The target was a TIR domain-containing protein from Comamonadaceae.

Target sequence: MQTEDDPRIQLPEGSFDGRHAFDVHLRSAFAAAAQQNWREFVWSDPDFSDWPLGERSVIDALQAWASAGRQLVMVAQRFDVFEREHARFVHWRRMWGHIIDCRVCNGPGMPQVPSAIWTPSWFLHRIDIEHVRGVCGASPESRRAVRERIDECLRHAKPGFPTSTLGL

Starting nanobody (VHH), numbered sequentially along the chain: QVQLQESGGGLVQAGGSLRLSCAASGYTSRIIVTGWYRQAPGKEREFVAAIMETGRTYYADSVKGRFTISRDNAKNTVYLQMNSLKPEDTAVYYCAALALITDDYILYWGQGTQVTVSS

Predicted structure:
Amino acid sequence: MQTEDDPRIQLPEGSFDGRHAFDVHLRSAFAAAAQQNWREFVWSDPDFSDWPLGERSVIDALQAWASAGRQLVMVAQRFDVFEREHARFVHWRRMWGHIIDCRVCNGPGMPQVPSAIWTPSWFLHRIDIEHVRGVCGASPESRRAVRERIDECLRHAKPGFPTSTLGL
Amino acid sequence: QVQLQESGGGLVQAGGSLRLSCAASGYTSRIIVTGWYRQAPGKEREFVAAIMETGRTYYADSVKGRFTISRDNAKNTVYLQMNSLKPEDTAVYYCAALALITDDYILYWGQGTQVTVSS
């Protein structure tokens, strides 16, 4: 088996509906990030509570990405569920604080934080969080639109979710 | 279990150089990345430099061009060469290693070594 000859991961395009599709799309994006050496990765969600960030296979993909990646930006209204729900991510992230930038955008008058992923070649936008429905694809116009919504939050966001020093 | 032992800290004049060492020992583990962090009194710990098992390196902007991280695989030792030192570099320097053990990533820390840069 040749490592560099693995088939290029094809990311989905179009609408998606439901938890299973959302989870599959996220796992595929994490694997594609590593395979395709994405320089930027941008995640947005009110709290990431239902993302699969506790799964060992997801952390393995993120570790593979981090070895070659340049930046992950995460924006949320709050990160308080991470210690409880995403312990693997929290422990792993402590080493990667220099490439993983976590920002908090909350408070009166702040823009609503979208549920979305932006990458140099692909996007996902979960428009209906309650029913887990949205769209994903590669269209440059749609990627730009999703990035602009995330960037509005980032302009008002402050550093949050610092890496812990308690492990010393 | 991975154990990390730092050495090479001390007192140095501004503009001088020091070389820190981080020797890893203990039960065999796959170390994915080794890095250096520092903490000055009253400040949060900050990233300094890291080297991946692949050999790729990363540096904080504040030290880029002055510090060099390297690894000697035969000795299981990672080095931080610190040149053109400034009073702002004064801190306790910690070695950290992210290891993959069986089912999980585990972050190990050394006990720290003091670096003091006088003007």

All structures and changes in binding were predicted by a computational model, not measured.

The first candidate, L98->W in CDR3, scored far below the starting design, which remained the baseline. L98 had rested against target M95, whereas the tryptophan variant could not be placed reliably on the target. The rigid indole was probably too bulky for the space that leucine occupied.

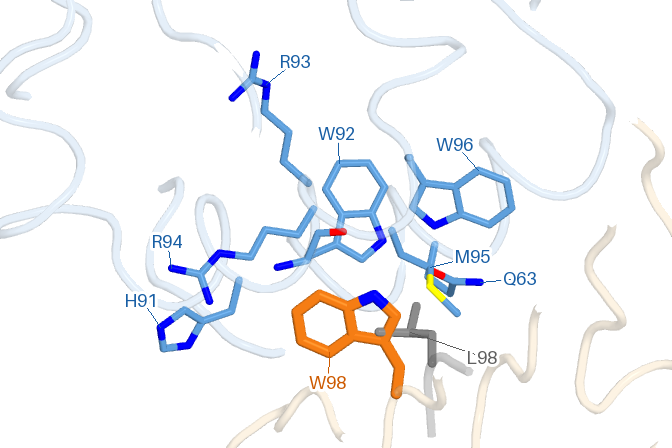
L98->W beside target H91, W92, M95 and W96, with the old side chain in gray, the new in orange and target residues in blue. Here and below, any dashes link polar atoms that lie close in one sampled model; the text goes by what most predictions agree on, which may be fewer bonds.

I32->S/T102->W/Y105->K was a much poorer predicted binder and gave no dependable model of the complex. In the baseline, binder I32 touched target Q63 and binder T102 grazed target R56, while binder Y105 lay against target I59, Q63 and W92 and hydrogen-bonded to D60. Exchanging that well-connected ring for a flexible cation was a plausible cause, although the three mutations were not separated.

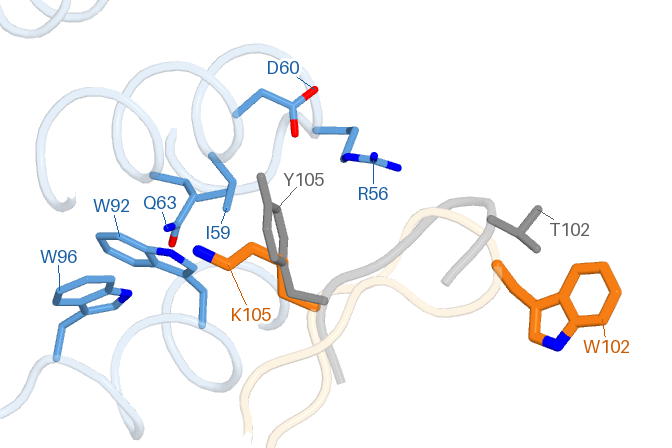
Y105->K and T102->W, overlaid on the baseline pose, near target R56, I59, D60, Q63 and W92.

Y105->V alone was predicted to impair binding severely, again leaving the nanobody's placement uncertain. Valine is hydrophobic but lacks both the reach to span target I59, Q63 and W92 and a hydroxyl for D60. This suggested that the site needed more than a small nonpolar group.

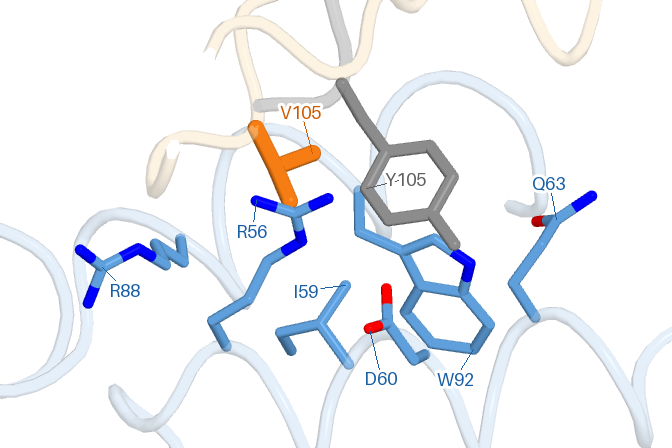
Y105->V with target I59, D60, Q63 and W92.

R56->H, in the binder's CDR2, outperformed the baseline in silico and was carried forward. The arginine had contacted target A68 and hydrogen-bonded to its backbone, but it also sat near the positive charge of target R70. Histidine made no persistent contact, so relief of charge repulsion may have outweighed the lost interactions.

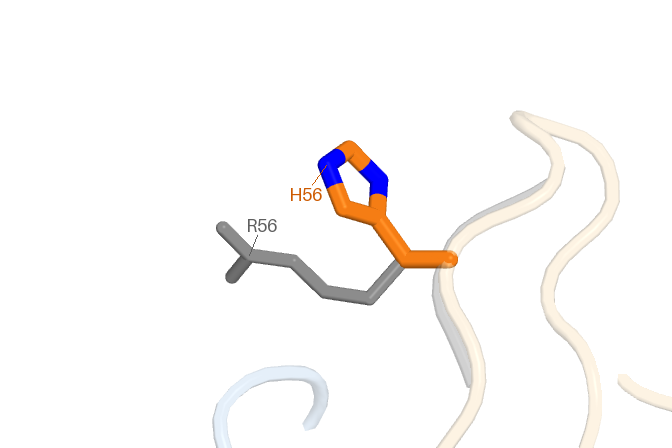
Binder R56->H, with the earlier binder overlaid on the new pose and no target residue near enough to draw.

The CDR1 mutation I32->V was expected to help and joined the baseline. Isoleucine had leaned on target Q63, which valine, one carbon smaller, only brushed. The contacts did not explain the gain.

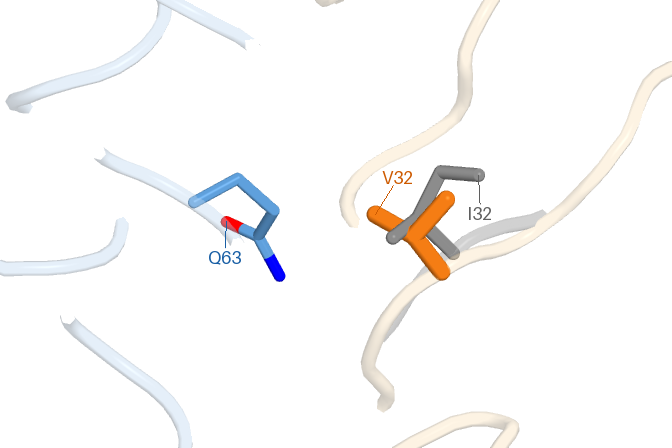
I32->V next to target Q63.

With Y58->Q in CDR2, the next candidate scored above the baseline and replaced it. Tyrosine had lain against target H98; glutamine hydrogen-bonded to that residue and to the backbone of target A66 and S67. Binder V33 also gained contact with target W96. A flexible amide, able to donate and accept hydrogen bonds, appeared to suit the polar groups where this target helix gave way to a loop.

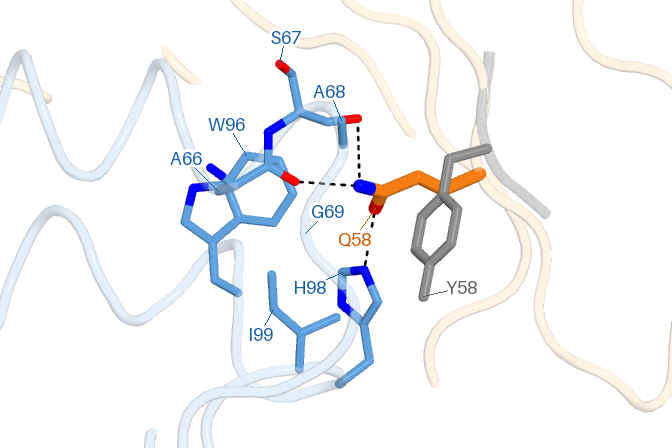
Y58->Q among target A66, S67, G69 and H98.

V33->A/T102->G/D104->Y was predicted to improve binding, and all three mutations were kept. Binder A33 still touched target M95 and W96, and G102 retained the backbone hydrogen bond to target R56. Position 104 traded a salt bridge with target R88 for aromatic packing along A87, R88 and H91 of the same helix. Binder L98, D103 and I106 gained contacts with target W96, R88 and H91, respectively, while binder Y37 lost its packing against target M95. A broader fit of CDR3 may have accounted for the gain, but no single mutation could be credited.

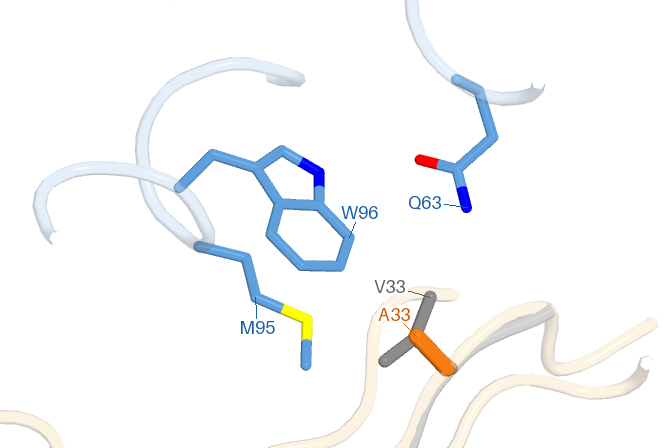
V33->A with target Q63, M95 and W96.

The candidate T54->N/Q58->W/L107->M underperformed in silico and was set aside. Binder N54 hydrogen-bonded to target S67, which threonine had scarcely reached, and M107 preserved leucine's contacts with target R94 and M95. Binder W58 kept the bond to the target A66 backbone and spread over G69, R70 and I99, but lost the hydrogen bond to target H98. That loss may have mattered more than the added contacts, though the other two mutations could also have contributed.

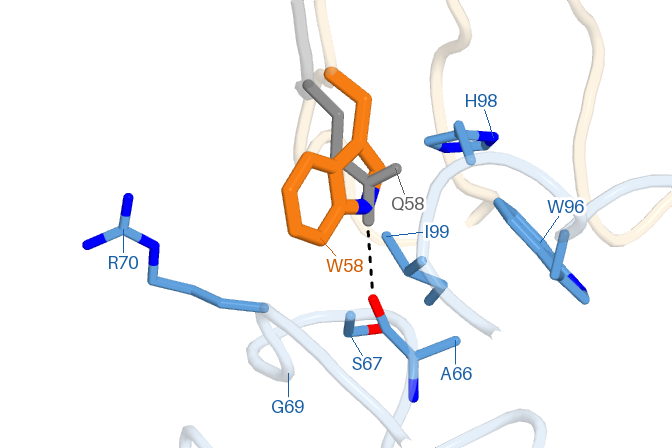
Q58->W near target A66, G69, R70, H98 and I99.

On its own, L107->F in CDR3 was expected to hurt, so leucine stayed. Both side chains met target R94 and M95, but the surrounding contacts changed. Binder L98 gained target W92, while binder A33, D103 and I106 lost their packing against target M95, R88 and H91, respectively. The larger ring seemed to fit at its neighbors' expense.

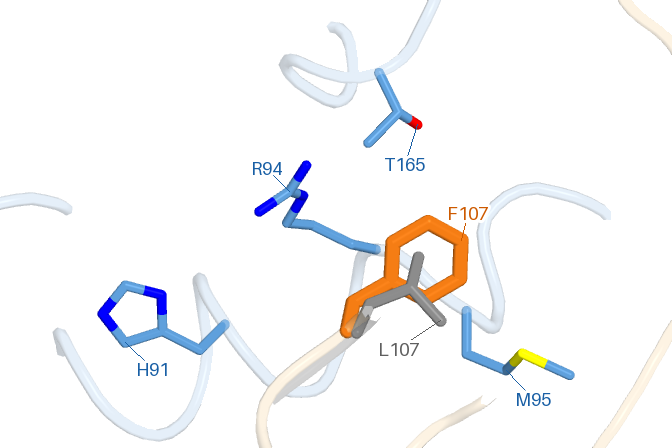
L107->F beside target H91, R94, M95 and T165.

G35->R/L98->M/Y104->E scored far below the baseline. Where glycine had hardly touched target M95, binder R35 pressed against it and hydrogen-bonded to the backbone of target R94 and M95. Binder M98 kept target M95 but exchanged W96 for W92, and binder E104 replaced tyrosine's broad packing with a salt bridge to target R88. Elsewhere, binder A33 and D103 lost packing against target M95 and R88, respectively, binder Y37 lost its hydrogen bond to the M95 backbone, and binder R30 approached the like-charged target R56. Crowding around M95 and removal of the aromatic ring were both plausible causes.

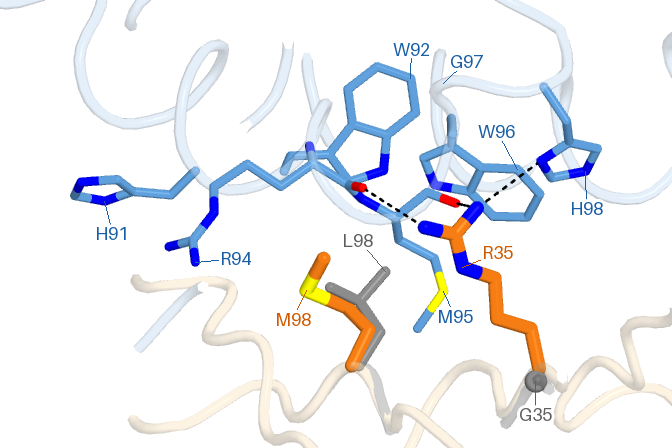
L98->M and G35->R around target W92, R94, M95 and W96.

M52->S in CDR2 scored about level with the baseline and was not adopted. Methionine had touched target S67 and W96. Serine reached only S67, and binder Q58 picked up a hydrogen bond to that residue's backbone. Either the W96 contact was worth little from this position or the new bond offset its loss.

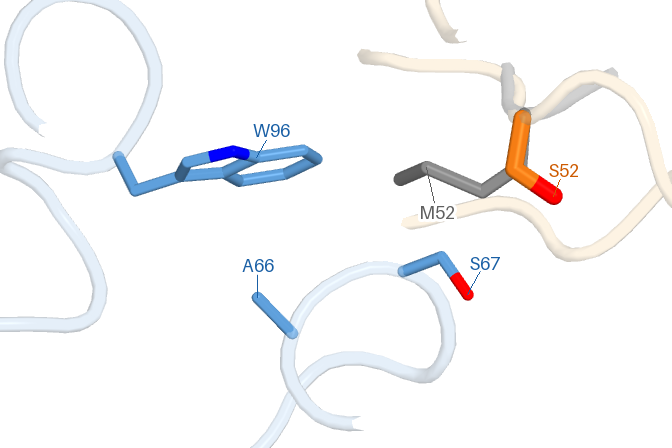
M52->S with target A66, S67 and W96.

Predicted binding was essentially unchanged by V32->H, and valine was retained. In the current baseline, V32 rested against target Q63. Histidine only skimmed it, and binder G102 lost its backbone hydrogen bond to target R56, which suggested that neither interaction was decisive.

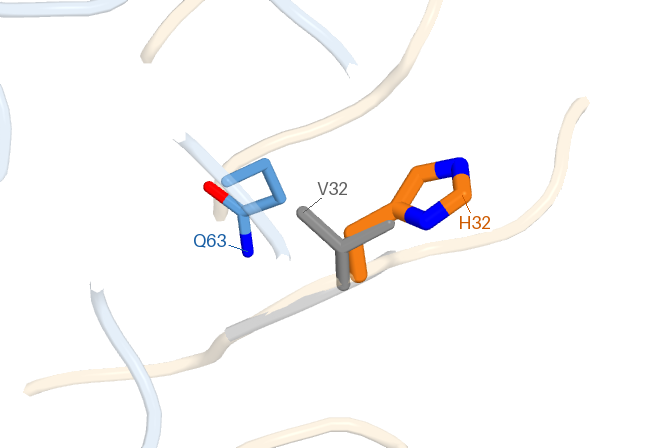
V32->H next to target Q63.

M52->T was expected neither to help nor to hurt, leaving the baseline as it was. Threonine gave up target W96 but stayed against target S67 and added a hydrogen bond to it. Together with the serine variant, this implied that a small polar residue could stand in for methionine here.

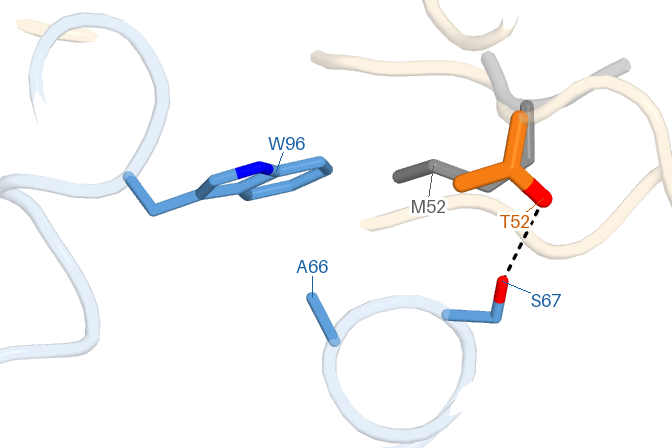
M52->T with target A66, S67 and W96.

The V32->S candidate performed much like the baseline in silico and was not carried forward. Serine, like histidine, made only glancing contact with target Q63. Close packing there therefore seemed dispensable, consistent with the earlier gain on replacing isoleucine.

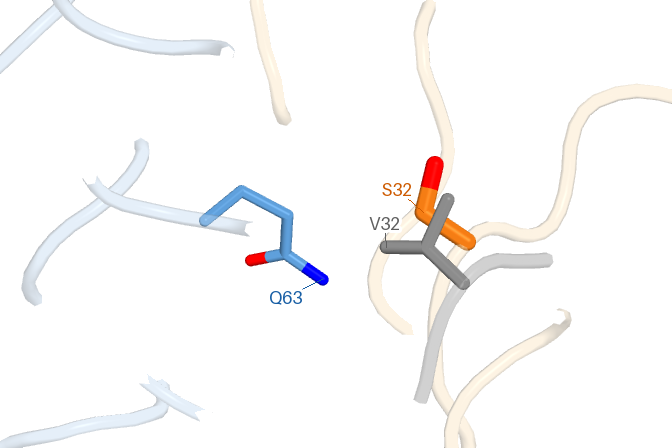
V32->S next to target Q63.

T34->Y/A50->D/Q58->E was predicted to impair binding greatly, and the nanobody shifted on the target. Binder T34 and A50 had sat at the fringe of target M95, while Q58 had hydrogen-bonded to target H98 and the A66 backbone. None of the replacements held a stable contact, and binder A33 and L98 both lost target W96. Added bulk and charge near the nonpolar M95 may have disrupted the fit, and a charged glutamate cannot donate hydrogen bonds as glutamine does. The individual effects remained unresolved.

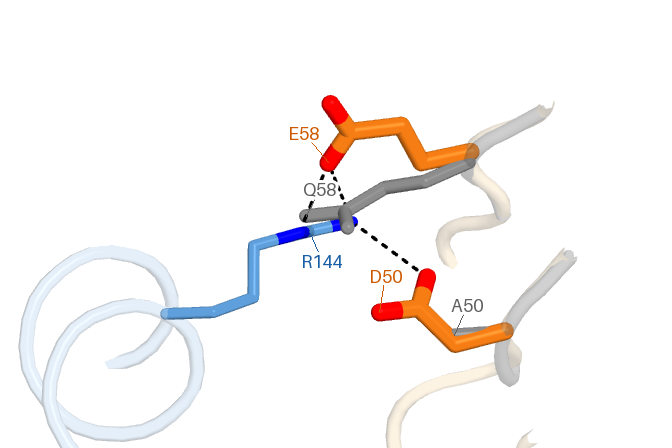
Q58->E and A50->D, with the earlier binder overlaid on the new pose and target R144 drawn.

The best design overall carried I32->V/V33->A/R56->H/Y58->Q/T102->G/D104->Y. It was a far better predicted binder than the starting nanobody, and its interface was modelled with confidence.

Final sequence: QVQLQESGGGLVQAGGSLRLSCAASGYTSRIVATGWYRQAPGKEREFVAAIMETGHTQYADSVKGRFTISRDNAKNTVYLQMNSLKPEDTAVYYCAALALIGDYYILYWGQGTQVTVSS

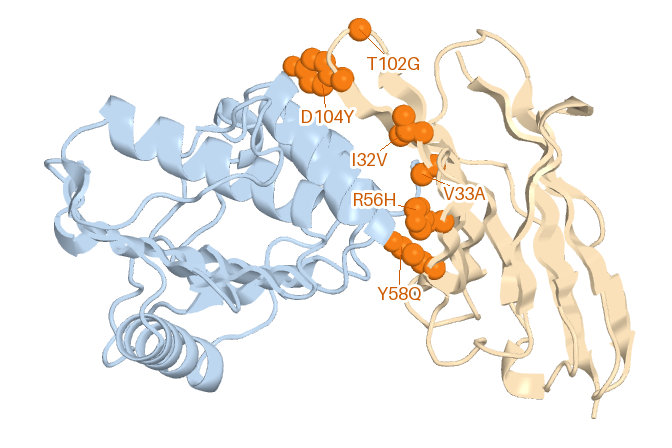
The final complex, with the target in pale blue, the binder in pale orange and side chains that differ from the start as orange spheres.

Overall, the predictions favored a binder that surrounded target M95 and W96 with small or medium aliphatic side chains (A33, L98 and L107) and laid aromatic rings along the target helices. Binder Y105 covered target I59, Q63 and W92 while bonding to D60, and binder Y104, tested only alongside other mutations, covered target A87, R88 and H91. Polar support came from binder D103, which formed salt bridges with target R56 and R88, and from a neutral amide at binder position 58, bonded to target A66 and H98. Framework contacts were not tested by mutation: binder Y37 met the target M95 backbone, F47 met target H98, and binder R45, Y94 and W109 engaged the target loop at T165 and L166.

Binder position 32 accepted valine, histidine or serine, and position 52 accepted methionine, serine or threonine. The predictions disfavored large rings at binder positions 98 and 107, loss of the tyrosine at 105, and an arginine at binder position 56 near target R70. On the weaker evidence of combined mutations, they also argued against acidic residues at binder positions 58 and 104 and against added bulk or charge at positions 34, 35 and 50, beside target M95.